# Editing a minibinder against a Chryseobacterium transposase domain

The target is a transposase IS200-like domain-containing protein from the Chryseobacterium group.

Target sequence: MINTESFEFDSVYHIFSHVNGKELIFREETNYQFFLKQLDKYILPIADIYSYCLLPNHFHVLLRFKNIEGVNVENEHQSLMKNFGNFLNSYAKAFNKRYNRKGALFLNAVKRKKISDEKYLLKVVHYIHNNPVNHGFVNNIDQWKHSSYNSYLNPEKESKLNRKEIMQYFDSLDVFKNYHHSNVEYDFLNLD

Starting 64-residue binder: MSKYWQPEDAGLSRNEQYDREYERWKAGQSDEPMTEEEERDFRAYFDGEPEDGETPEEFFESWQ

Computed backbone of the complex, before any changes:
């Protein structure tokens, strides 16, 4: 599995960066904030975002592309990939200016896997939120402020995340939290 | 994006060829000049000159 499935309208994807070399894509707190700003500007108009995790050298996003009526495109994949590429280019331009850097920051088309199964959906959510622990950045998933986990803990606050779509699968916030602390096998994800 | 096609792409599907051409095109885009809008966003986040509305921290909170 090479994680290069075609993008389609009205479909759910786990999208993640292909990690190459030792270069960081987030060097300071403001980079994380700016990434979310660009995600809002470029991607929220065309997708519902369910989950994310931003780590110093890669990112993960779980989203569903909207079904955009009135748009007649010859190829859904090309349209959606172009939009996602514009998002990343906008971030990379700012990164290059900020650090007097040249060249591409994101070297390959994003890796992506279409999610068609509810069990896979919840396992991806688990994976994304546990990623900071699994990579050794923190000891507990609630300690990483650059993932969507803590947003789910505050359901009364309005958020740009579409949390309702995920929370419908859990009887309560406590069940959601217990799920996130349980063991889940990830072999099916074939990440990197 | 035809100038980004390469002989090794022959035999790939249409979408795979597009991905390869797009990757090559994208590699050059991060060195292009910023648009006026991109410059405003940059100053708001990296030069401490927020435009009207939310600071970066307030914007971050809108995801929480």
């Amino acid at each position: 599995m090479i994680n290069t499935e075609s993008f389609e309208f009205d479909s759910v994807y786990h999208i993640f960066s292909h990690v190459n070399g030792k270069e960081l894509i987030f060097r300071e707190e403001t980079n994380y904030q700016f990434f979310l700003k660009q995600l809002d500007k470029y991607i929220l108009p065309i997708a519902d975002i369910y989950s994310y995790c931003l780590l110093p050298n890669h990112f993960h996003v779980l989203l569903r592309f909207k079904n955009i009526e009135g748009v007649n495109v010859e190829n859904e994949h090309q349209s959606l990939m172009k939009n996602f590429g514009n998002f990343l280019n906008s971030y990379a331009k700012a990164f290059n200016k900020r650090y007097n850097r040249k060249g591409a920051l994101f070297l390959n088309a994003v890796k992506r896997k279409k999610i068609s199964d509810e069990k896979y959906l919840l396992k991806v959510v688990h994976y994304i939120h546990n990623n900071p622990v699994n990579h050794g950045f923190v000891n507990n998933i609630d300690q990483w402020k650059h993932s969507s986990y803590n947003s789910y803990l505050n359901p009364e606050k309005e958020s740009k995340l579409n949390r309702k779509e995920i929370m419908q699968y859990f009887d309560s916030l406590d069940v959601f939290k217990n799920y996130h602390h349980s063991n889940v096998e990830y072999d099916f994800l074939n990440l990197d | 994006m035809s100038k980004y096609w390469q002989p090794e792409d022959a035999g790939l599907s249409r979408n795979e060829q597009y991905d390869r051409e797009y990757e090559r095109w994208k590699a050059g885009q991060s060195d292009e000049p910023m648009t006026e809008e991109e410059e405003r966003d940059f100053r708001a986040y990296f030069d401490g000159e927020p435009e009207d509305g939310e600071t970066p921290e307030e914007f971050f909170e809108s995801w929480q």

All structures and binding effects here are computer predictions, not laboratory measurements.

## K26M

What is the predicted verdict on K26M, in the binder's first helix?

Result: Beneficial, so this variant becomes the current lead. Lys26 lies against target Phe106 and hydrogen-bonds to Asn108's backbone, whereas methionine settles against target Gly85, Leu88 and Asn89. A flexible, uncharged chain probably suits this partly nonpolar patch.

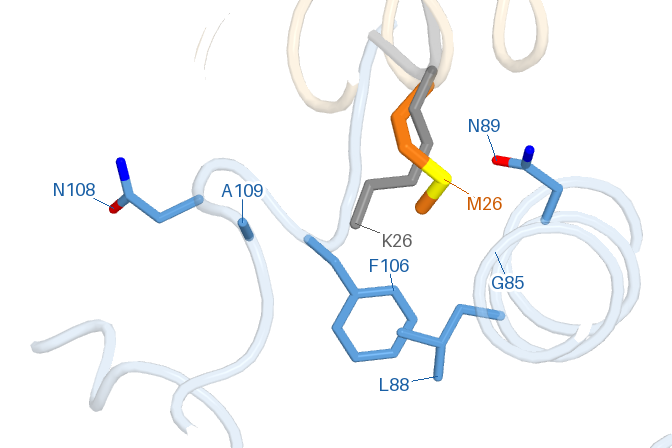
K26M near target Gly85, Leu88 and Phe106, with the old side chain gray, the new orange and target residues blue. Dashes in these pictures mark polar contacts in a single prediction; a bond that most other predictions lack is treated as absent in the text.

## E23L, P56S and F59Y

Where is this variant predicted to land relative to the current lead?

Result: Below it. In helix 1, Leu23 reaches target Val110 but cannot keep glutamate's hydrogen bond to Ala109's backbone. In helix 3, Ser56 bonds to target Gln33, while Tyr59 loses phenylalanine's contacts with target Asp40 and Lys160. Either loss could matter.

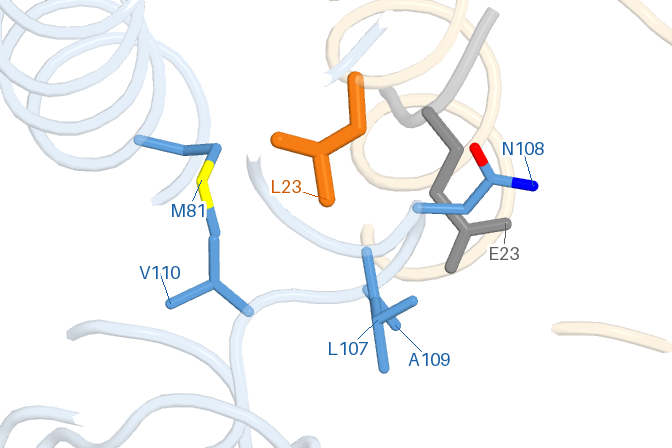
E23L beside target Asn108, Ala109 and Val110.

## Q29I, S30D and F42Y

How do the predictions judge these edits?

Result: Favourably: modelled binding improves, and all three are kept. Ile29 extends glutamine's contact with target Asn89 to Ala92, Lys93 and Gly103. Asp30 hydrogen-bonds to target Gly103's backbone and meets Lys102, whose charge may suit it. Tyr42, in helix 2, keeps phenylalanine's partners. No edit earns the credit alone.

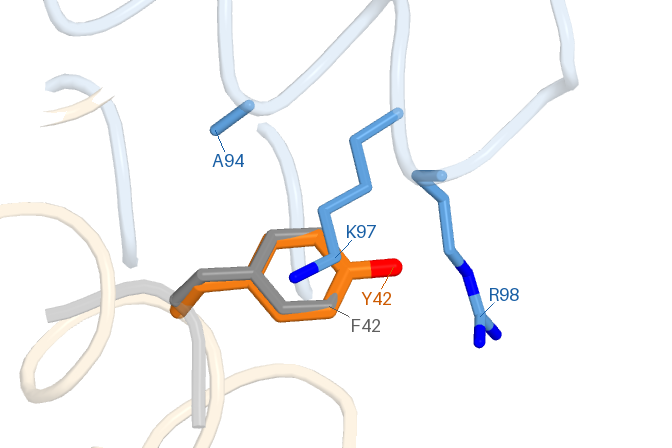
F42Y beside target Ala94, Lys97 and Arg98.

## E23L, E32K and F46A

Is complex formation predicted to be favoured or disfavoured?

Result: Strongly disfavoured. Leu23 again forfeits its backbone partner, and loop residue Lys32 loses glutamate's hydrogen bond to target Asn89. In helix 2, alanine removes a ring resting on target Thr30, Phe34 and Arg98, plausibly leaving a gap.

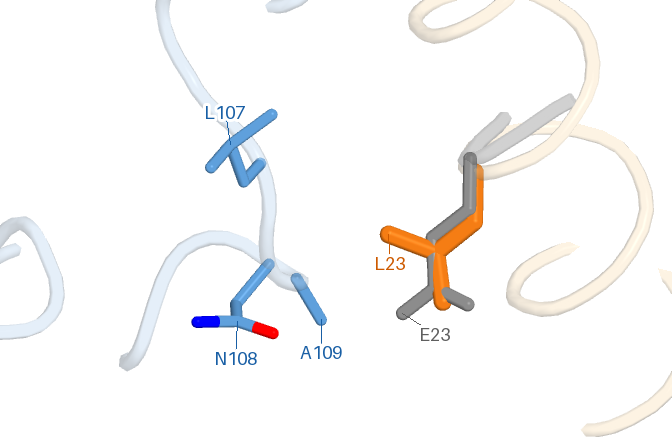
E23L beside target Leu107, Asn108 and Ala109.

## N15D, M26K and M34L

Are these edits likely to harm binding?

Result: Yes, harm is predicted. Asp15 trades a hydrogen bond with target Asn75 for one with Gln78, and Leu34 keeps methionine's neighbours. Lys26 only grazes methionine's patch and reverses an edit that helped alone, making it the natural suspect.

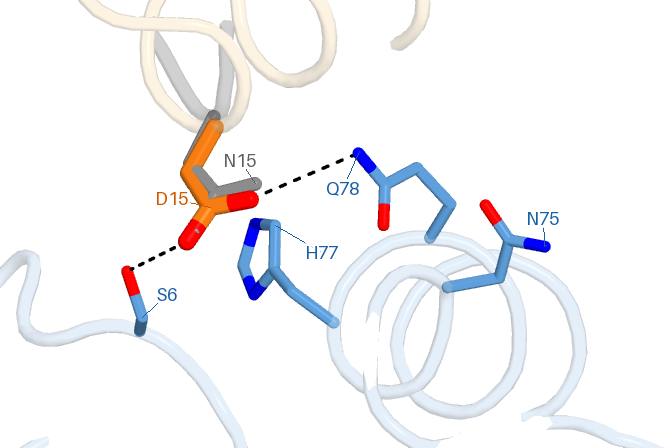
N15D among target Ser6, Asn75, His77 and Gln78.

## F46Y

Is predicted binding increased, decreased or unchanged?

Result: Essentially unchanged, so Phe46 stays. Tyrosine preserves the packing on target Thr30, Phe34 and Arg98 and adds a hydrogen bond to Asn31. That bond may merely repay the cost of taking the hydroxyl out of water.

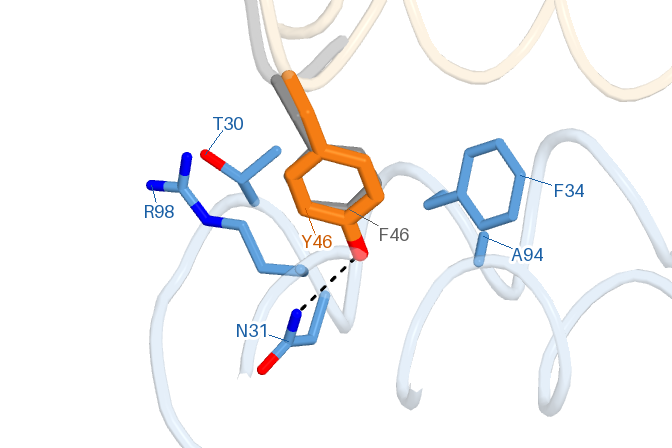
F46Y among target Thr30, Asn31, Phe34 and Arg98.

## N15H, Y22W and F59K

What verdict does the prediction give?

Result: Beneficial, and this variant becomes the current lead. In helix 1, His15 exchanges hydrogen bonds with target Ser6 and Asn75 for one to Thr4's backbone. Trp22's larger ring adds target Leu88 to tyrosine's contacts, and its NH bonds to Met81's backbone. Lys59 forms a salt bridge with target Asp40, despite nearby Lys160. Their separate contributions are unknown.

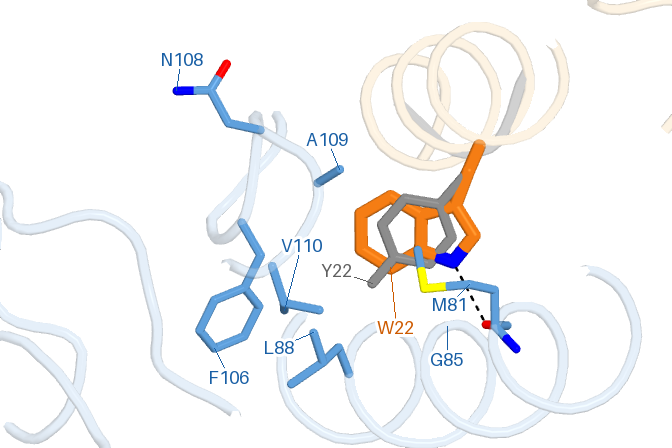
Y22W among target Met81, Gly85, Leu88 and Ala109.

## E16D, E57K and F60I

Where does this variant fall against the current lead in the predictions?

Result: Far below it. Binder positions 16 and 57 hardly touch the target before or after. In helix 3, Ile60 abandons phenylalanine's contacts with target Leu36 and Lys145 for Gln33. Short, branched isoleucine may lack the reach needed.

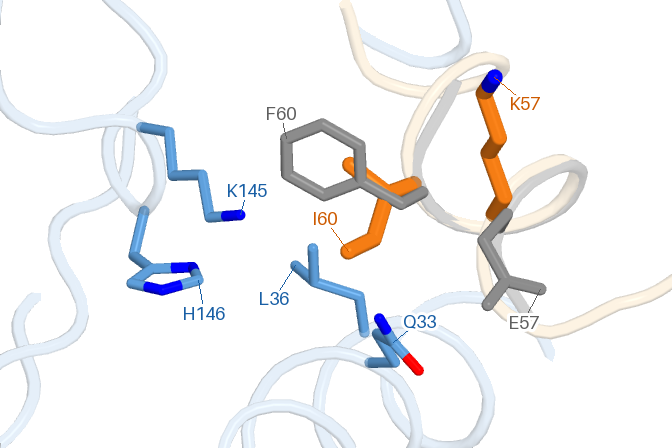
F60I and E57K near target Gln33, Leu36 and Lys145.

## M1Q, D19W and I29H

What is the computed verdict here?

Result: Very unfavourable, with much weaker predicted binding. Binder position 1 remains peripheral. Trp19 packs against target Phe7 and Met81 but sacrifices aspartate's salt bridge to Arg112 and hydrogen bond to His77. His29 loses isoleucine's packing. New bulk apparently cannot offset these losses.

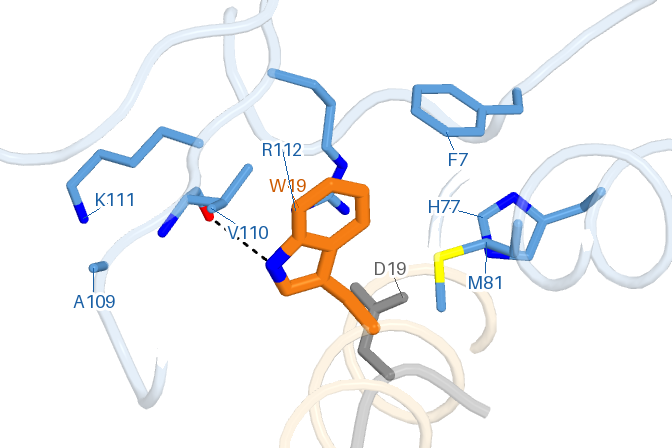
D19W among target Phe7, His77, Met81 and Arg112.

## R20K, M26I and D30H

Do these edits favour or disfavour the modelled complex?

Result: They strongly disfavour it. Binder position 20 makes little contact either way. Branched Ile26 loses target Leu88. His30 leaves target Lys102 and bonds to Leu105's backbone, while binder Ile29 loses much of its packing, suggesting that this end of helix 1 is displaced.

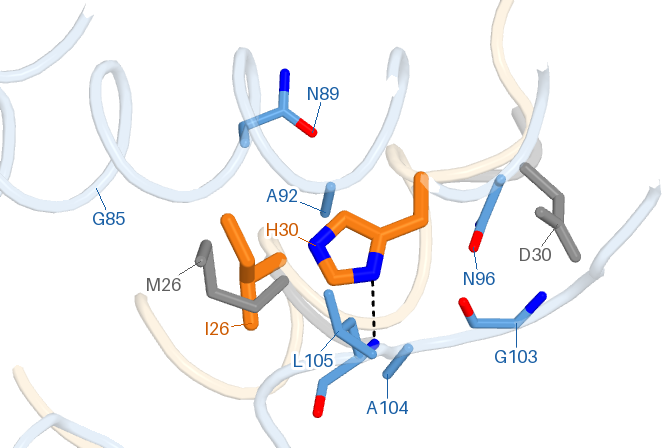
D30H and M26I near target Gly85, Asn89 and Leu105, with the old binder laid onto the new pose.

## E16L, I29L and Y45K

Is this variant expected to harm binding?

Result: Yes, severely, by prediction. Leu16 stays peripheral, and Leu29 keeps isoleucine's partners except target Gly103. In helix 2, Lys45 bonds to target Gln33 but loses contact with Lys37. Replacing a broad ring with a positive charge near that lysine may be costly.

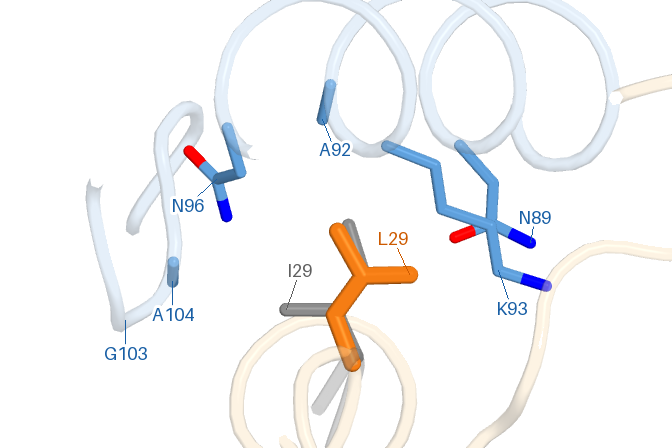
I29L among target Asn89, Ala92, Lys93 and Gly103.

## D19T, E32N and D41Q

Does computed binding increase, decrease or hold steady?

Result: It decreases. Each edit removes an acid and its salt bridging: position 19 with target Arg112, 32 with Lys93, and 41 with Lys37 and Lys41. New hydrogen bonds, such as Gln41's to target Gln38, apparently do not compensate.

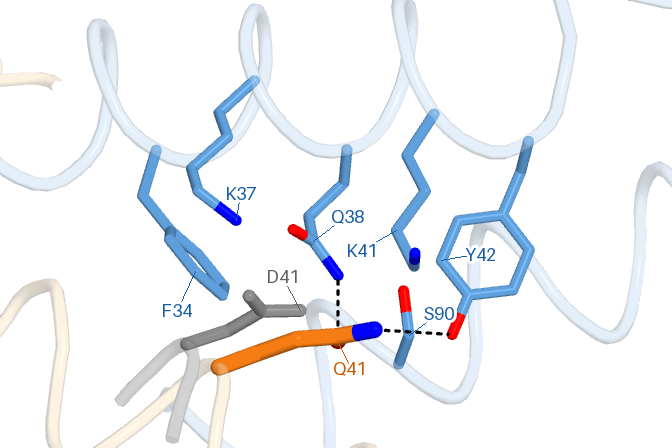
D41Q near target Lys37, Gln38 and Lys41.

## R14K, D41S and F60M

What is the modelled verdict on this variant?

Result: Neutral, so the current lead stays. Lys14 keeps arginine's bond to target Glu74's backbone but loses Asn75. Ser41 gives up aspartate's salt bridges, though binder Glu51 now pairs with target Lys37, perhaps compensating. Met60, unlike isoleucine, still reaches target Leu36.

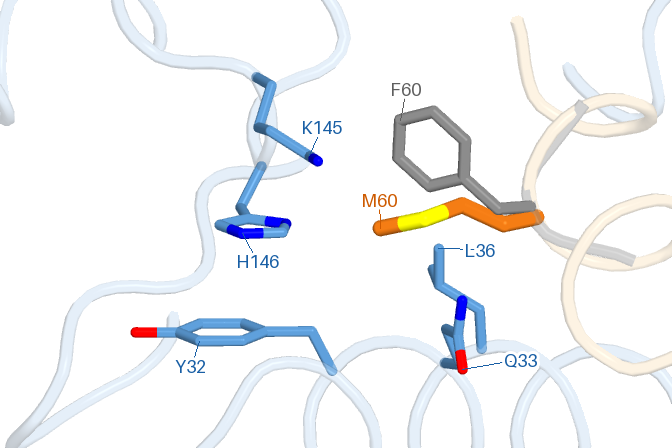
F60M near target Gln33, Leu36 and Lys145.

## E38W, P56L and E57N

Where do the predictions place this variant relative to the current lead?

Result: Below it. In helix 2, Trp38 spreads over target Asn86, Asn89 and Ser90 but forfeits the salt bridge to Lys93. Leu56 adds packing on target Thr30 and Phe34, and Asn57 bonds to Gln33. Binder Trp22 meanwhile loses its hydrogen bond, so the gains may come at helix 1's expense.

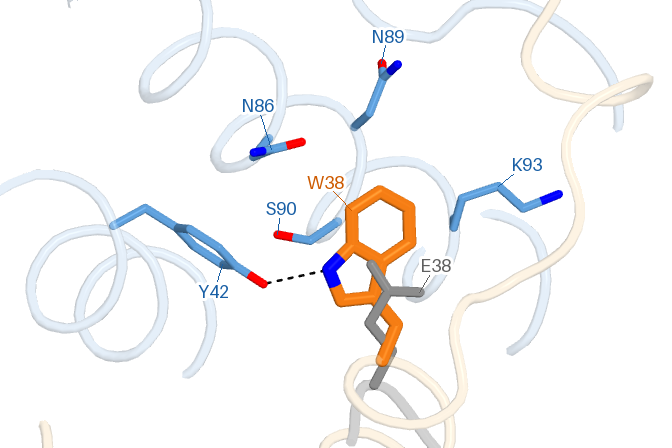
E38W among target Tyr42, Asn86, Ser90 and Lys93.

## E23K, P33N and F60L

How is this variant predicted to fare?

Result: Unfavourably, with weaker modelled binding, and it is dropped. Lys23 leaves target Asn108 and Ala109 for Leu107. Loop residue Asn33 loses the backbone hydrogen bond to target Lys93, and Leu60 only brushes Leu36 and Lys145. Any of these could contribute.

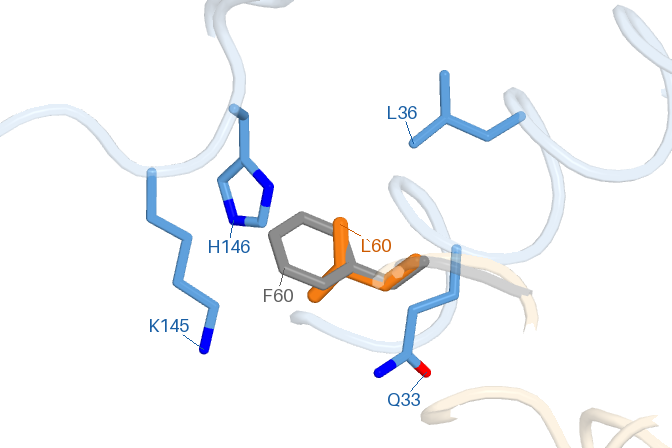
F60L near target Gln33, Leu36 and Lys145.

## What the target wants

The best design carries N15H, Y22W, K26M, Q29I, S30D, F42Y and F59K. It is predicted to bind far better than the start, with a confidently modelled interface.

Final sequence: MSKYWQPEDAGLSRHEQYDREWERWMAGIDDEPMTEEEERDYRAYFDGEPEDGETPEEKFESWQ

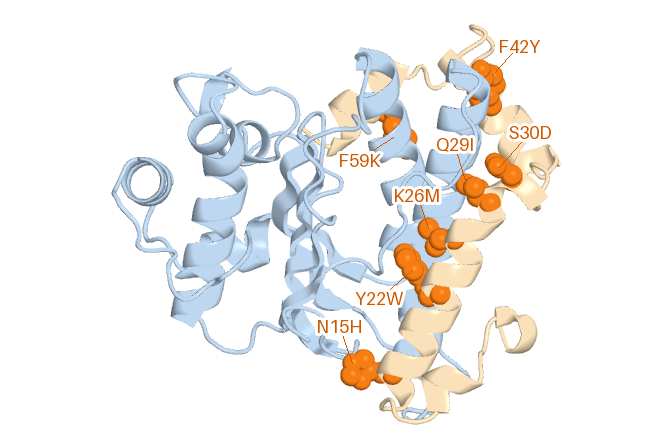
The final complex, with the target pale blue, the binder pale orange and changed side chains as orange spheres.

In binder helix 1, the predictions favour Trp22, Met26 and Ile29 along the target surface from Met81 to Lys93, flanked by Asp19 at target Arg112 and by Glu23 and Asp30 bonding to target backbone. Only Met26's benefit is isolated.

Helix 2 appears to want aromatic rings at 42, 45 and 46, with phenylalanine or tyrosine serving at 46. Binder acids at 32 and 37–39 meet target lysines, while Asp41 seems replaceable. In helix 3, Lys59 pairs with target Asp40, and position 60 seems to need phenylalanine's or methionine's reach to Leu36. Binder Trp63, never edited, nestles among target Leu36, Leu39, Ile49 and Leu161.

The predictions discourage trading salt bridges for bulk, removing the helix 2 rings, and assuming that similar hydrophobic residues are interchangeable at 26, 29 or 60, although these lessons come from combined edits.